Client: Which surface of the target does this nanobody cover?

Consultant: It covers a patch of strands, helices and loops on the sensor protein FixL from Planctomycetia, where hydrophobic side chains lie among polar and acidic ones. Every structure and binding effect here is a prediction, and nothing is measured.

Client: Here are the sequences, each numbered sequentially, with no antibody numbering scheme.

Target: MKTDLDLAQFVQCVGDAIIAVDRRGEIILWNPGAVRLLGHSADEVLGKSMDFFIPHASRKPHWDGFHSAIASGQTHLGTNLIRVPALHKNGQTIRIALTVGILRDAEDQIEAIGAIIREDLQAPKQTD

Starting nanobody: EVQLVESGGGLVEAGGSLRLSCVASGLTSRLKSMAWFRQVPGQEREFVSHINWVLGLTYYADSVKGRFTISRDNAKNAMYLQMNELKPDDTAVYYCAAAERMVARIRDPESYDFWGQGTQVTVSS

The predicted pose of the binder on its target:
Amino acid sequence: MKTDLDLAQFVQCVGDAIIAVDRRGEIILWNPGAVRLLGHSADEVLGKSMDFFIPHASRKPHWDGFHSAIASGQTHLGTNLIRVPALHKNGQTIRIALTVGILRDAEDQIEAIGAIIREDLQAPKQTD
Amino acid sequence: EVQLVESGGGLVEAGGSLRLSCVASGLTSRLKSMAWFRQVPGQEREFVSHINWVLGLTYYADSVKGRFTISRDNAKNAMYLQMNELKPDDTAVYYCAAAERMVARIRDPESYDFWGQGTQVTVSS
Repeated sequence: MKTDLDLAQFVQCVGDAIIAVDRRGEIILWNPGAVRLLGHSADEVLGKSMDFFIPHASRKPHWDGFHSAIASGQTHLGTNLIRVPALHKNGQTIRIALTVGILRDAEDQIEAIGAIIREDLQAPKQTD
Repeated sequence: EVQLVESGGGLVEAGGSLRLSCVASGLTSRLKSMAWFRQVPGQEREFVSHINWVLGLTYYADSVKGRFTISRDNAKNAMYLQMNELKPDDTAVYYCAAAERMVARIRDPESYDFWGQGTQVTVSS
């Protein structure tokens, strides 16, 4: 049922990155916020595995967590804020903060996993 | 259990416009992705355009970007392809395709579960 709110326009106009992947971890949604944050265009990344923005050292823990969520039908994180490194298209590592959401099909099975993401400007400083 | 029927094809002069329609029937409430592909005899099906049926987000092949516009009418379970500035190279059979999931590999015909019979578009010089 369509509401007065245009959800496609909302996803396209917000400042934060919105990313979603299917059960295989392949990109199905990459809004303009994600382009601004990570540098990759949507055309470039749609259908690709998430690996391209995950630092090498983070890939095993990430995929272990991802596959555990798919198998159990839920995340261990609830609505908690996650702070992790990500790879920008220019090769630099940036710190991001995100929350994760689960999208379910009509049979209540995980269809997709999405995230709302921004740069983590509150990362601990090295001074103390 | 989903049937797709294309219409709106025909003969048009180069530079002209044509609007294709694809009407979905049957168990359409599960559809989450729809797309247009085209095929010239002896060649593989070529991706033209995709619409995420849930969010309404649209994607295009480079060869048609700026000239073609995909859209939907949820009340009619219909998808449209507005084709402007048509070129002889756009001559093909155009197929409507659909899937019951949000498709990641939108350019791959194997990503789609349901297909129409096709409608011929012929662009004369």

What does R105S in CDR3 do?

Consultant: It is predicted to diminish binding sharply. The nanobody's Arg105 forms a salt bridge with target Glu26, despite lying near the positive target Arg24. Serine is short and uncharged, so losing that bridge is the likely cause, though the variant has no reliable pose to inspect.

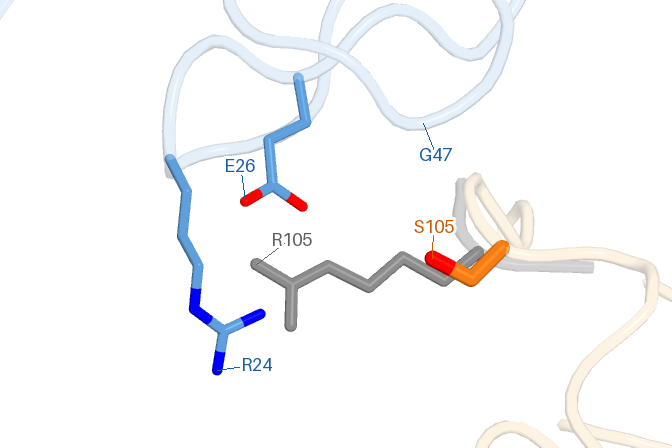
R105S near target Arg24, Glu26 and Gly47, with the old side chain gray, the new one orange and target residues blue. The close-ups each come from a single predicted structure, whose polar contacts are dashed; the description keeps to bonds found in a majority of the models.

Client: And A104P, next door?

Consultant: That variant is far less likely to bind, by the model, and its placement is uncertain. Ala104 rests against target Glu26 and makes a backbone-to-backbone hydrogen bond with target Gly47. Proline lacks an amide hydrogen and restricts the backbone, either of which could spoil this fit.

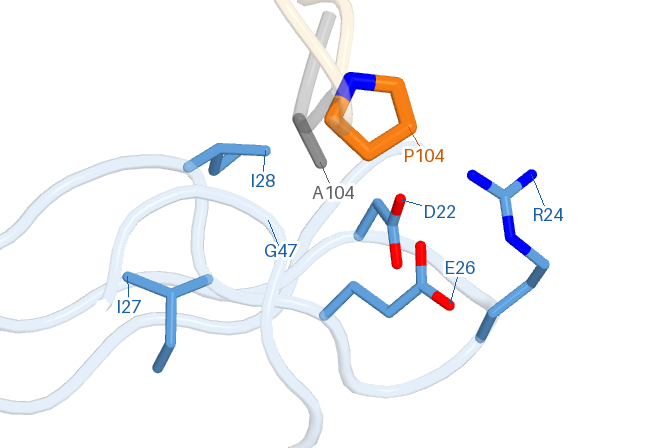
A104P laid onto the earlier pose, near target Glu26, Ile28 and Gly47.

Client: What about W53L in CDR2?

Consultant: It is predicted to boost binding, and the variant becomes the current lead. Neither tryptophan nor leucine makes lasting contact with the target, so the contacts do not explain the gain.

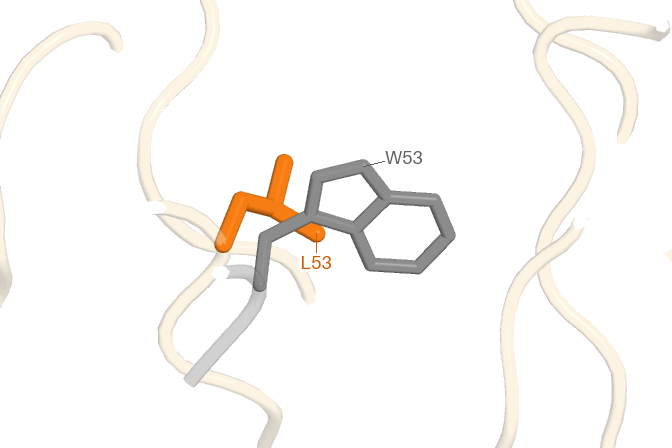
W53L, with no target residue close enough to be drawn.

Client: How does L55G fare in that loop?

Consultant: Predicted binding is about unchanged, so the current lead stays. Leu55 lies against target Leu29, whereas glycine gives up that contact and hydrogen-bonds through its backbone to target Gln12. The nanobody's Gly56 does likewise, its Asn52 bonds to the backbone of target Ile28, and its Arg30 meets target Ala106. These gains may just offset the lost packing.

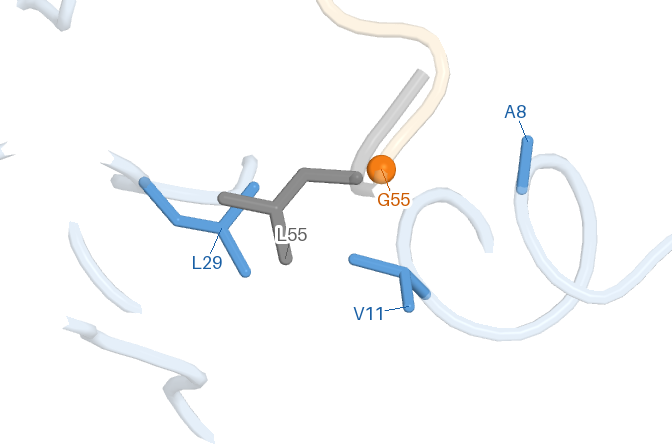
L55G near target Ala8, Val11 and Leu29, with the old binder laid onto the new pose.

Client: What happens with R30I in CDR1?

Consultant: It is computed to be roughly neutral and is not kept. Arg30 only grazes target Glu107, and isoleucine finds no steady partner. The nanobody's Leu55 picks up contact with target Ile28, without evident benefit.

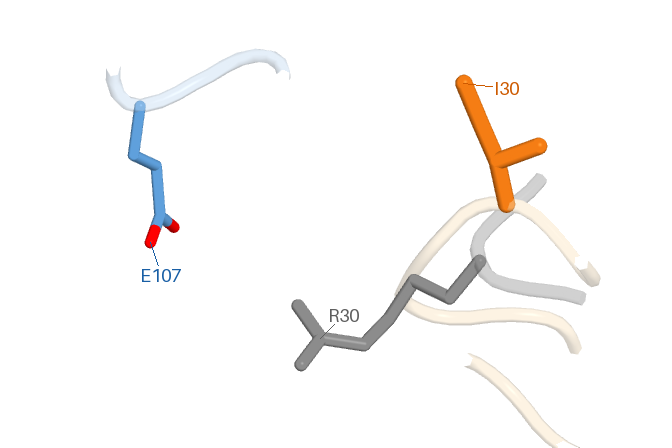
R30I near target Glu107.

Client: And L55S?

Consultant: This variant is predicted to bind more tightly and is now the current lead. Serine keeps leucine's contact with target Leu29 and adds a backbone hydrogen bond to target Gln12. The Asn52 and Gly56 bonds seen with glycine appear again, and the nanobody's Tyr59 settles against target Ala42. Serine seems small enough to permit those bonds while still offering some packing.

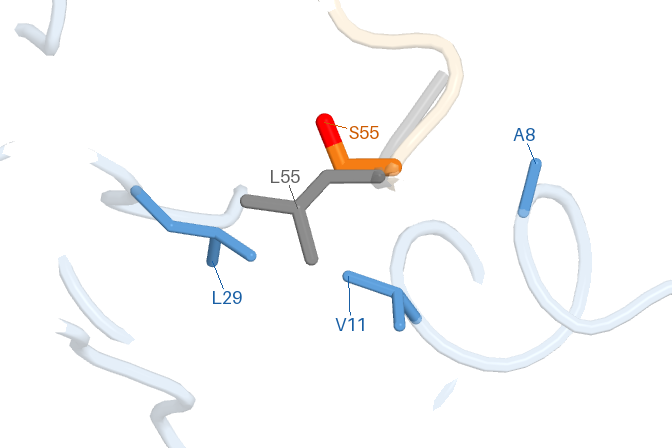
L55S near target Ala8, Val11 and Leu29, with the old binder laid onto the new pose.

Client: What does L57T do, also in CDR2?

Consultant: It is computed to be favorable and joins W53L and L55S in the current lead. Leucine simply leans on target Gln12, while threonine hydrogen-bonds to it, which probably suits the polar amide better. In CDR3, Arg101 gains packing against target Glu111, and Met102 against target Leu29. The gain comes despite losing the Gly56 bond to Gln12 and a salt bridge that the previous lead makes between its Arg30 and target Glu107.

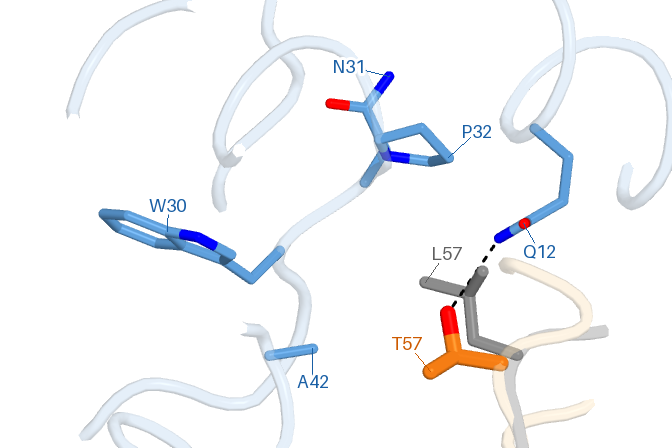
L57T near target Gln12, Trp30 and Ala42.

Client: How about V103I in CDR3?

Consultant: Predicted binding hardly moves, and valine stays. Both side chains merely brush target Ile28 and Leu46, so the extra carbon apparently finds little to do.

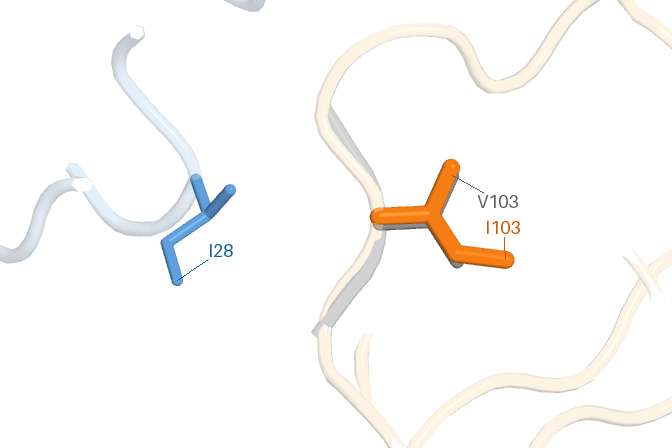
V103I beside target Ile28.

Client: And M102F?

Consultant: The variant is predicted to bind much more weakly, with no trustworthy pose. Met102 lies across Ile28 and Leu29 on a target strand. Phenylalanine is also hydrophobic, but its rigid ring may not fit where a flexible methionine does.

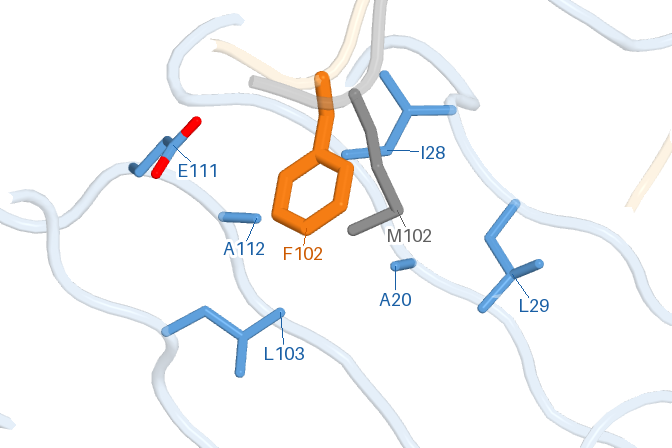
M102F near target Ile28, Leu29, Leu103 and Glu111.

Client: What comes of R101V?

Consultant: It is computed to be strongly unfavorable. Arg101 packs against target Glu111, placing a long, positive side chain by an acidic one. Valine has neither the reach nor the charge, which may be why no dependable pose emerges.

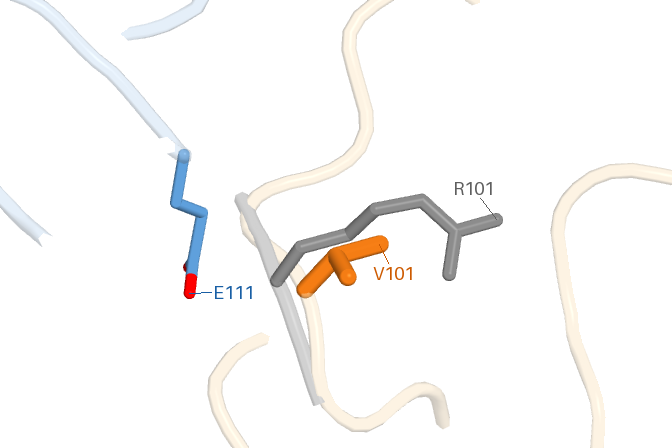
R101V near target Glu111.

Client: What about S55N in CDR2?

Consultant: By the model, this variant is much less likely to bind, and its position on the target is unresolved. Ser55 touches target Leu29 while its backbone bonds to target Gln12. Asparagine may bring a polar amide too close to that hydrophobic side chain. Size alone is an unlikely explanation, since the similarly sized leucine allows a pose in earlier designs.

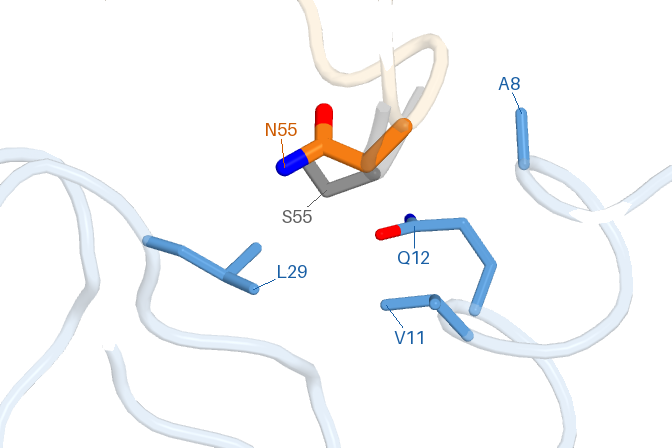
S55N near target Ala8, Val11, Gln12 and Leu29.

Client: How does R105F in CDR3 turn out?

Consultant: It is predicted to diminish binding greatly, again without a credible pose. Phenylalanine offers bulk but cannot replace the salt bridge to target Glu26. Together with the serine result, this suggests that the charge matters, even with target Arg24 nearby.

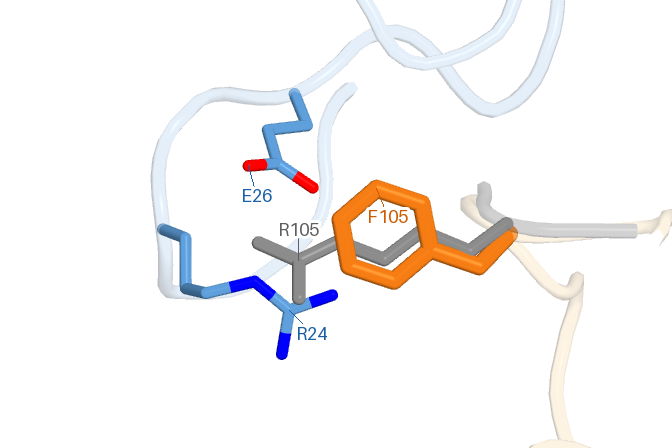
R105F laid onto the earlier pose, near target Arg24 and Glu26.

Client: And V54Q in CDR2?

Consultant: That mutation is computed to be highly unfavorable, leaving the pose in doubt. Val54 makes only glancing contact with target Leu7, Ala8, Val11 and Leu29. All are nonpolar, so a longer, polar glutamine may be poorly accommodated.

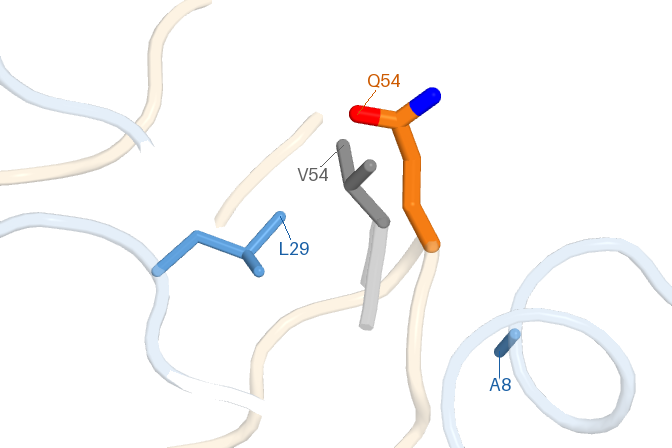
V54Q laid onto the earlier pose, near target Ala8 and Leu29.

Client: What does A104M do in CDR3?

Consultant: The variant is predicted to bind far more weakly and cannot be placed reliably. In the current lead, Ala104 is lightly touched by target Asp22, Arg24, Glu26, Ile27, Ile28, Leu46 and Gly47. Those surroundings probably leave no room for methionine.

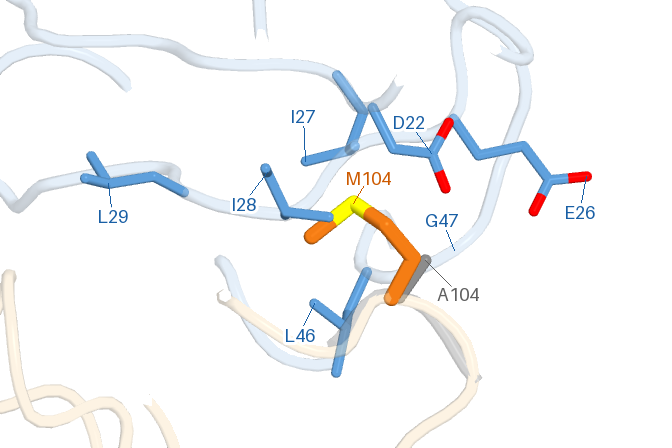
A104M laid onto the earlier pose, near target Asp22, Glu26, Ile28, Leu46 and Gly47.

Client: And S55L, restoring leucine in CDR2?

Consultant: It is predicted to diminish binding, so serine stays. The pose shifts, and leucine meets target Ile28 in place of serine's contacts with Gln12 and Leu29. The nanobody loses its Asn52 and Thr57 hydrogen bonds and Tyr59's contact with target Ala42. Its Lys32 and Met102 gain packing on target Glu111, but its Asp62 approaches the like-charged target Asp43. Leucine's bulk seems to displace the loop from its bonding partners.

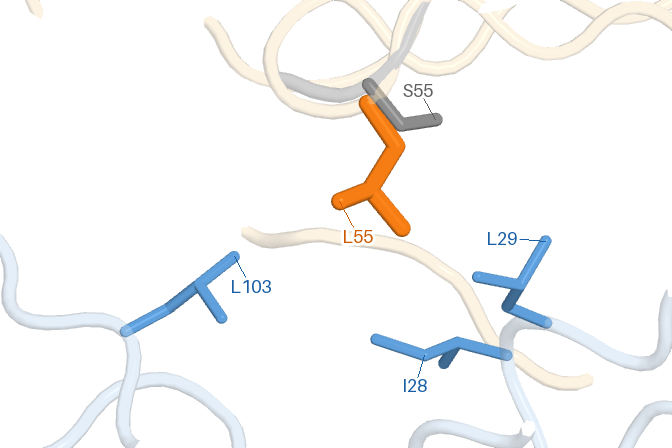
S55L near target Ile28, Leu29 and Leu103, with the old binder laid onto the new pose.

Client: Which design is best overall?

Consultant: It is W53L/L55S/L57T, which is predicted to bind much more tightly than the starting nanobody and has a confidently modelled interface.

Final nanobody: EVQLVESGGGLVEAGGSLRLSCVASGLTSRLKSMAWFRQVPGQEREFVSHINLVSGTTYYADSVKGRFTISRDNAKNAMYLQMNELKPDDTAVYYCAAAERMVARIRDPESYDFWGQGTQVTVSS

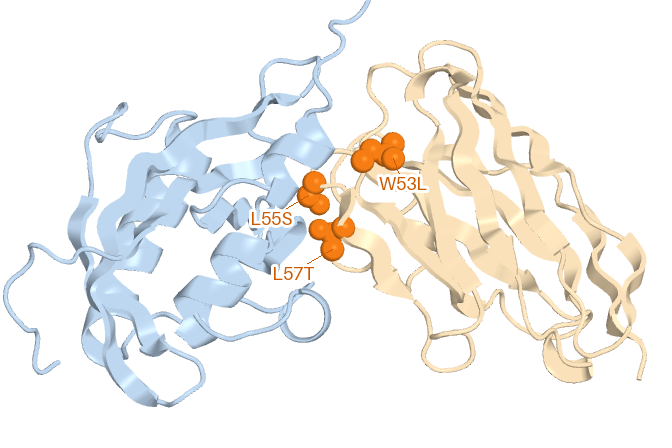
The final complex, with the target pale blue, the binder pale orange and the W53L/L55S/L57T side chains as orange spheres.

Client: So what does this target want from a binder?

Consultant: The predictions favor positive side chains facing its acidic residues: Arg105 at target Glu26, and Arg101 at target Glu111. Lys32 also pairs with Glu111, and framework Lys65 with target Asp43, though neither lysine is varied here.

For hydrophobic packing, they favor a flexible Met102 over target Ile28 and Leu29. Tyr59 and Ile106, both untested, cover target Leu46.

In CDR2, they favor the small Ser55 and Thr57, which hydrogen-bond to target Gln12 while Asn52 bonds to the backbone of target Ile28. Leucine is preferred to tryptophan at 53, for unclear reasons.

Nanobody positions 30 and 103 tolerate the mutations tried. The predictions argue against giving up either arginine at 101 or 105, and against phenylalanine at 102, proline or bulk at 104, glutamine at 54, and asparagine or leucine at 55.